# Reading an antibody interface on a BolA protein

Our target is a BolA family transcriptional regulator from a Marinimicrobia bacterium, or possibly one domain of it.

Target sequence: MLDQIEKQIRANLDVSHFEIRDDSEMHSGHSGNSSGGGHFTALIVSADFHGLPLLKRHRLVYHALGDLMGGSIHAFSMKTLTPDEIDSD

The site runs along a helix, through loops and onto a strand. Facing it is an antibody Fv, numbered sequentially along each chain.

Starting design: VH: EVQLVESGGGLVQPGGSLRLSCAASGFTFSNNPMNWVRQAPGKGLEWVGEIKNKADSYTTHYAESVKGRFTISRDDSKNSLYLQMNSLKTEDTAVYYCARLFVIYDEEFIYPRGLNPWGQGTTVTVSS VL: DIVMTQTPLSLSVTPGQPASISCKSSQSLVNDDDIILLNWVLQKPGQSPQRLIYEASRRASGVPDRFSGSGSGTDFTLKISRVEAEDVGVYYCMQDLKGITFGQGTKLEIK

Folding the sequences together gives this model.
């Protein structure tokens, strides 16, 4: 699942850095094998976010995830940065 | 896989009643507003009504043409949507689809995605 | 109630030629977050409706890039750059800003 998410993100965005973890067991309020999808948390660094407010950055990511959102992915928490925003050190 | 499957259609006389069901799988049903849309033979799509999720208190809204005769309900524990149709008229003859209004909610924003998926439809025929 | 008006109601297109469908709404479809709540839905013969375009211009997964949507406010257009036989069906515009309303549909046929 994590590899599929990264593949779809990179296919639709110019990603210079990507981290992801599966938080489904931590955030699941449901017992057993629900087909409601997982919870993921990601850091995405992309030049495609330049000039975009947070709403539009998230919109690009949700578009990139396509049918995974609202199917296999129940919730997708993210931090969306431009390369310049990580190079401030 | 995200799926919706309708059932319960059939032949019924004018003035009769019928209850349609829609079974959902592959997504968290309880988080999604749900809709019924119908299509009379040879005609276009007509919205029938909606039911909101628990966060919006399961509020329902109906097209004027069905208000007072149709009732939408859901059972989140069974991943099921229902349409109770009473006082049926010949004009209610249609294929009935259930559809998820997909909206992504994150902490500060909402991201509408339209109606997706749609079920295969179930046929209701109201005829003497 | 938001009224959605499609033109034309019917198209007959030679394969490989472009097609264009207009949709006009009785009021703006832009929400408070500057998102356009205009969708295009395709119903192929004998099939359920399927999502084609959302946010006026965003193609749904699996939709070929020969489909494009455009427009703002109240005037919207769906274009097919080169019509193929599999594109036959009825195209609906749909708003989801205030309830849900469909246009009348545009039937696309191959001539």

Every structure and effect here is computed, with each verdict coming from a model's assessment of the interface and none from an experiment. Each step makes one or more swaps in the parent, the best design so far.

## The central heavy-chain loop and its neighbours

We begin with tyrosine in place of heavy-chain Phe27 and serine in place of heavy-chain Asp106. Phe27 grazes target Ser35, Gly36 and Gly70, while Asp106 hydrogen-bonds to target His58 and Tyr62. The pair is predicted to be strongly deleterious. No reliable pose emerges. Serine may be too short to bridge those rings, though either swap could be responsible.

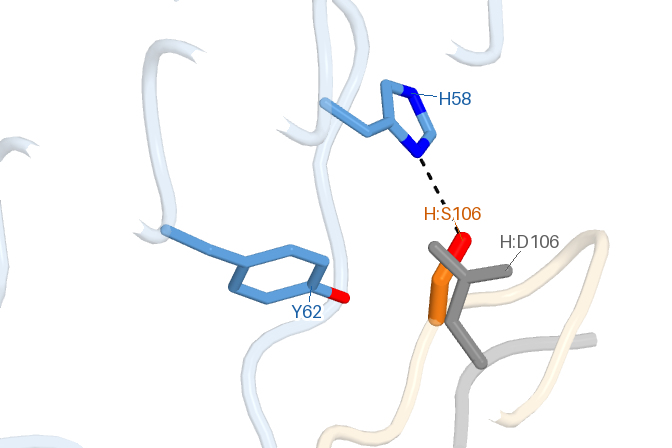
Serine in place of heavy-chain Asp106, with the old side chain gray, the new one orange, and target His58 and Tyr62 blue. Only one of the repeated predictions is pictured each time, with dashes for its possible hydrogen bonds; a bond that most other predictions lack is treated as absent in the text.

Next come methionine in place of heavy-chain Ile104 and histidine in place of heavy-chain Arg113. Both original residues rest against target Tyr62, and Ile104 also meets target Met69. The prediction is sharply deleterious. We cannot place this variant, but the fit around Tyr62 plausibly suffers.

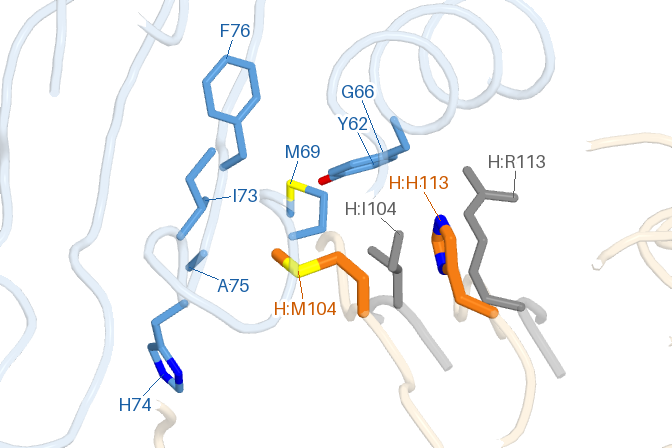
Methionine and histidine in place of heavy-chain Ile104 and Arg113, with target residues including Tyr62 and Met69.

Step three puts asparagine in place of heavy-chain Tyr111 and tyrosine in place of light-chain Glu55. Tyr111 lies across target Leu55, His58, Arg59 and Tyr62, hydrogen-bonding to Leu55's backbone; Glu55 forms a salt bridge with target Arg59. This is predicted to be highly deleterious. The pose is uncertain, and losing either the broad ring or the charge pair could explain the drop.

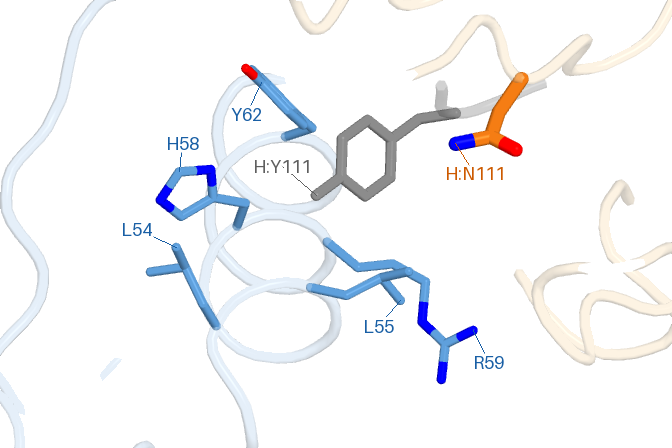
Asparagine in place of heavy-chain Tyr111, overlaid on the parent's pose beside target Leu55, His58, Arg59 and Tyr62.

Now consider leucine in place of heavy-chain Gly26, which brushes target Ser35, Gly70 and Gly71, with proline in place of light-chain Asp33, which contacts target Leu55. Together they are predicted to be deleterious. The new contacts are unresolved; both swaps restrict the backbone, so loop shape may be involved.

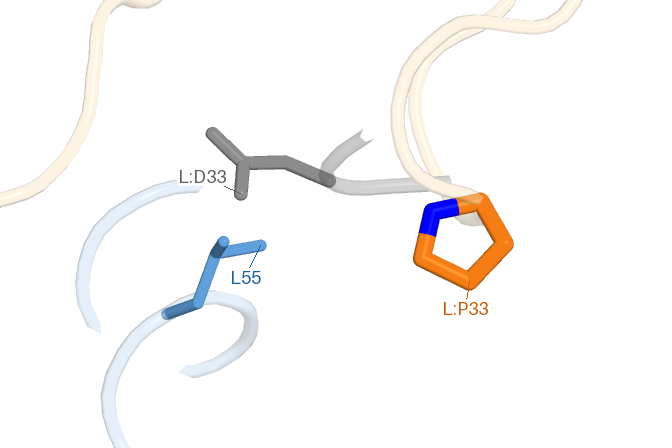
Proline in place of light-chain Asp33, overlaid on the parent's pose beside target Leu55.

Step five brings leucine in place of heavy-chain Phe109 and arginine in place of heavy-chain Asn116. Phe109 covers target Leu54 and Leu55, while Asn116 just reaches target Asp67. The predicted effect is severely deleterious. Lacking a dependable structure, we can only suspect reduced hydrophobic coverage or crowding by arginine.

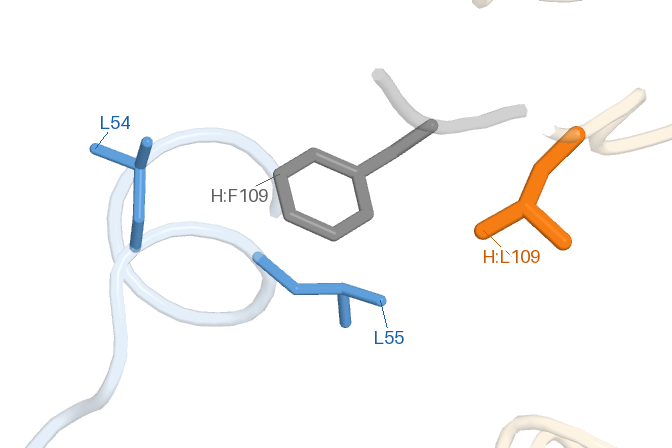
Leucine in place of heavy-chain Phe109, overlaid on the parent's pose beside target Leu54 and Leu55.

What about leucine in place of heavy-chain Phe27, beside the target's glycine-rich loops, with glutamine in place of light-chain Glu55, the partner of target Arg59? This is predicted to be strongly deleterious. No clear pose results. Glutamine has glutamate's size but cannot make the salt bridge, which may matter, as may the missing phenyl ring.

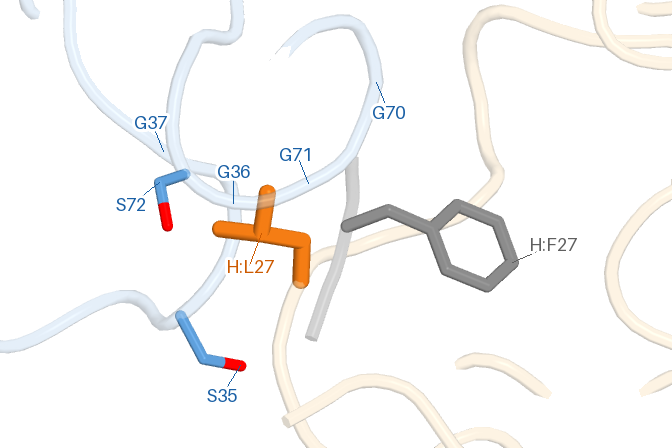
Leucine in place of heavy-chain Phe27, overlaid on the parent's pose near target Ser35, Gly36 and Gly70.

## Along the target helix and the adjoining loop

Step seven puts glutamate in place of light-chain Arg59, which only skims target His63. It is predicted to be neutral, so the parent stays. Glutamate skims the same histidine, and elsewhere heavy-chain Arg113 stops packing against target Tyr62. This light-chain position is probably too peripheral for its charge to count.

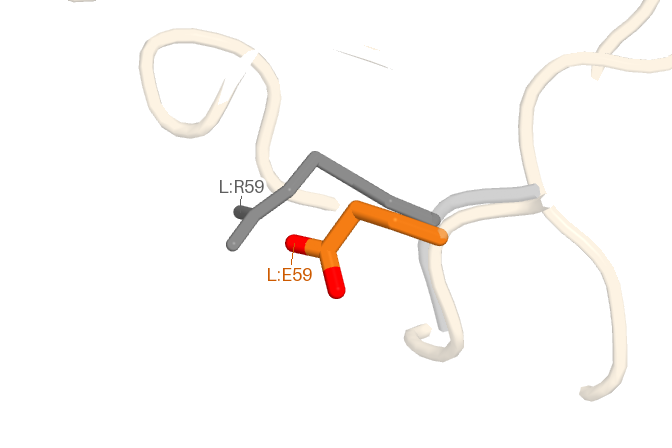
Glutamate in place of light-chain Arg59, with no target residue close enough to draw.

Then we have tyrosine in place of heavy-chain Arg100, which hydrogen-bonds to the backbone of target Gly70. On its own, the swap is predicted to be deleterious. Its geometry is uncertain, but a rigid ring probably cannot reproduce arginine's flexible reach to that backbone.

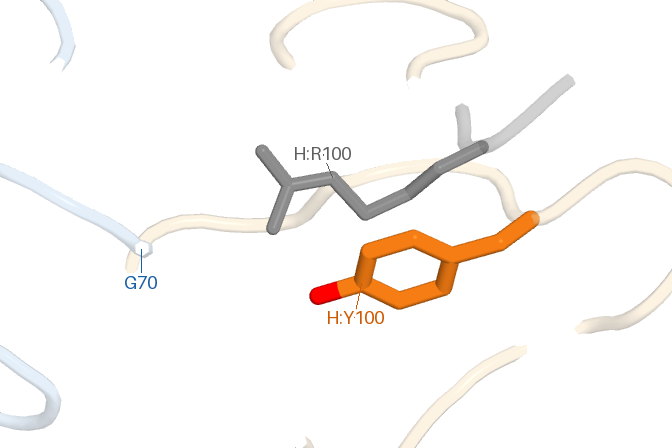
Tyrosine in place of heavy-chain Arg100, with target Gly70.

Step nine combines methionine in place of heavy-chain Phe102 with histidine in place of heavy-chain Tyr111. Phe102 sits on target Met69 and Gly70, and Tyr111 spans the target helix. A large deleterious effect is predicted. The model finds no convincing arrangement, perhaps because both replacements offer less flat, hydrophobic surface.

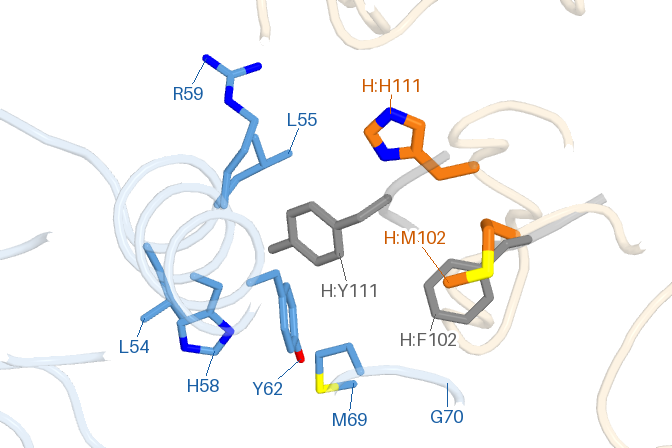
Methionine and histidine in place of heavy-chain Phe102 and Tyr111, overlaid on the parent's pose near target Leu55, Tyr62, Met69 and Gly70.

Take leucine in place of light-chain Asp33, the neighbour of target Leu55. This single swap is predicted to be highly deleterious. Pairing two leucines sounds attractive, yet no trustworthy pose appears. The original contact does not explain this; aspartate may support its loop's shape or suit the positively charged helix.

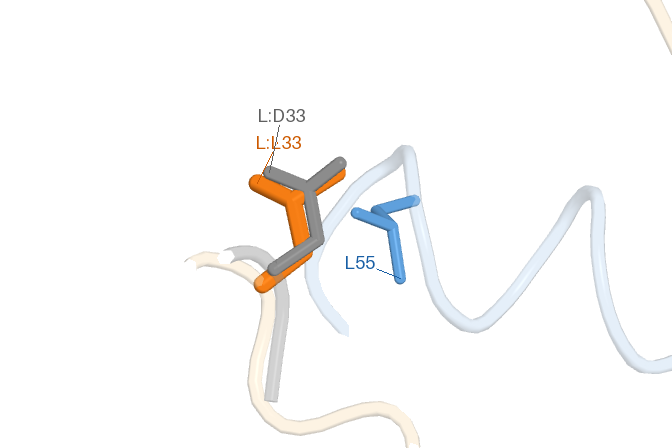
Leucine in place of light-chain Asp33, overlaid on the parent's pose beside target Leu55.

Step eleven puts isoleucine in place of light-chain Arg58, which leans on target His63. It is predicted to be beneficial, and this variant becomes the parent. Isoleucine leans on the same histidine, so contacts alone give no explanation. Removing a positive charge near target Arg59 may ease repulsion.

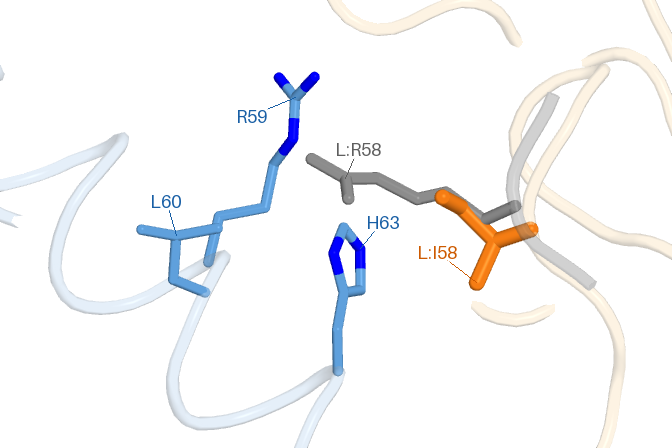
Isoleucine in place of light-chain Arg58, with target Arg59, Leu60 and His63.

## The target's leucine patch and histidines

Step twelve brings tryptophan in place of heavy-chain Phe109, asparagine in place of light-chain Asp34 and phenylalanine in place of light-chain Tyr54. Phe109 meets target Leu54 and Leu55, Asp34 grazes target Lys56 and Arg59, and Tyr54 rests on target His63. The combination is predicted to be severely deleterious. With the pose unresolved, added bulk, lost charge and a missing hydroxyl all remain suspects.

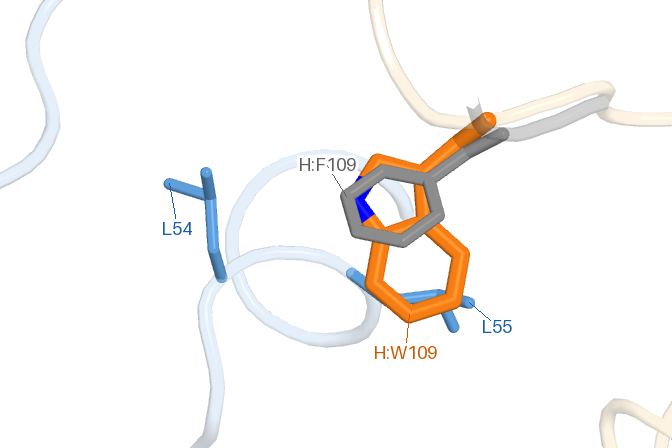
Tryptophan in place of heavy-chain Phe109, overlaid on the parent's pose beside target Leu54 and Leu55.

Next are aspartate in place of heavy-chain Asn31, which brushes target His74, and tyrosine in place of heavy-chain Glu108, which has no consistent target contact. The prediction is beneficial, and both swaps carry forward. Asp31 hydrogen-bonds to and packs against target His74, while Tyr108 covers target Leu54 and His58. Heavy-chain Phe109 trades target Leu54 for His58, Arg59 and Tyr62, and heavy-chain Tyr111 lets go of target Leu55. The gain could come from the new hydrogen bond, the rearranged aromatic packing or both.

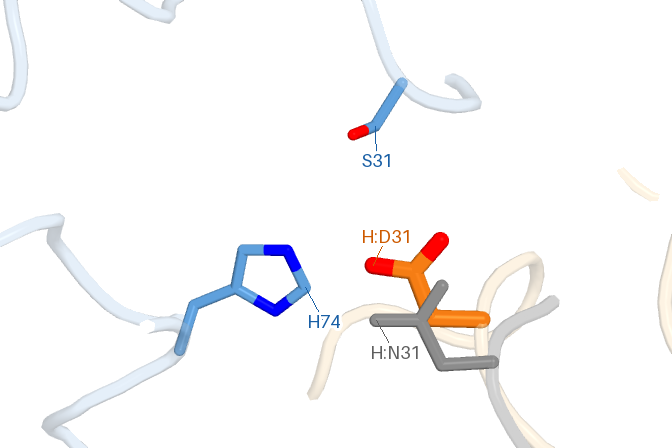
Aspartate in place of heavy-chain Asn31, with target Ser31 and His74.

Step fourteen has tyrosine in place of heavy-chain Gly26, serine in place of heavy-chain Phe29 and tyrosine in place of light-chain Glu55. Gly26 skims target Gly70 and Gly71, and Phe29 makes no lasting target contact. Glu55 pairs with target Arg59 and hydrogen-bonds to target His63. This set is predicted to be strongly deleterious. It yields no reliable pose; the lost acid is again a candidate, though Phe29 may also brace its own loop.

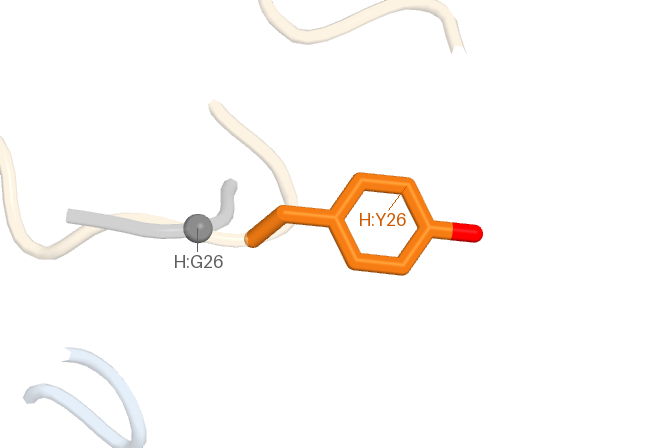
Tyrosine in place of heavy-chain Gly26, overlaid on the parent's pose with no target residue close enough to draw.

Now take proline in place of heavy-chain Thr28, phenylalanine in place of heavy-chain Tyr108 and tyrosine in place of light-chain Ile58. Thr28 touches and hydrogen-bonds to target His74, Tyr108 covers target Leu54 and His58, and Ile58 meets target His63. The trio is predicted to be beneficial and is kept.

Pro28 holds the packing without the hydrogen bond, Phe108 adds target Leu55, and Tyr58 adds a hydrogen bond to target His63. In the heavy chain, Glu107 now reaches target His58, and Arg113 hydrogen-bonds to target Tyr62's backbone as Tyr111 leaves that residue. Fuller leucine coverage and new hydrogen bonds may help, but we cannot credit any one swap.

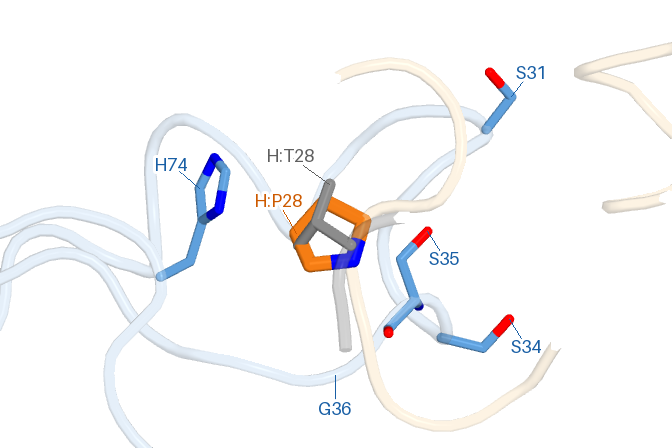
Proline in place of heavy-chain Thr28, with target residues including Ser35, Gly36 and His74.

## The whole interface

That variant is our best overall, with a moderately confident modelled interface. Relative to the start, its heavy-chain Pro28, Asp31 and Phe108 and light-chain Tyr58 are together predicted to be strongly beneficial.

Final design: VH: EVQLVESGGGLVQPGGSLRLSCAASGFPFSDNPMNWVRQAPGKGLEWVGEIKNKADSYTTHYAESVKGRFTISRDDSKNSLYLQMNSLKTEDTAVYYCARLFVIYDEFFIYPRGLNPWGQGTTVTVSS VL: DIVMTQTPLSLSVTPGQPASISCKSSQSLVNDDDIILLNWVLQKPGQSPQRLIYEASYRASGVPDRFSGSGSGTDFTLKISRVEAEDVGVYYCMQDLKGITFGQGTKLEIK

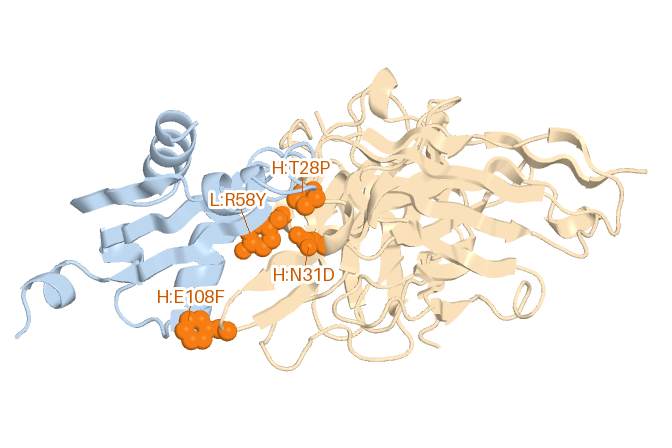
The final complex, with the target pale blue, the binder pale orange and side chains that differ from the start as orange spheres.

So what does this target want? The predictions favor a hydrophobic heavy-chain core, with Phe108 and Phe109 along the target helix from Leu54 to Tyr62, and Phe102 and Ile104 around target Met69. They favor polar heavy-chain partners around it: Asp106 for target His58 and Tyr62, Arg100 and Arg113 for the target backbone, and Asp31, alongside the nonpolar Pro28, for target His74.

On the light chain, they favor an uncharged residue at 58 packing against target His63 and an acid at 55, while Arg51 and Ser61 meet target Asp67. They argue against replacing heavy-chain Arg100 with tyrosine or making light-chain Asp33 hydrophobic. More tentatively, since those swaps came in groups, they discourage removing the acids at heavy-chain 106 and light-chain 55, or resizing the aromatics at heavy-chain 102, 109 and 111.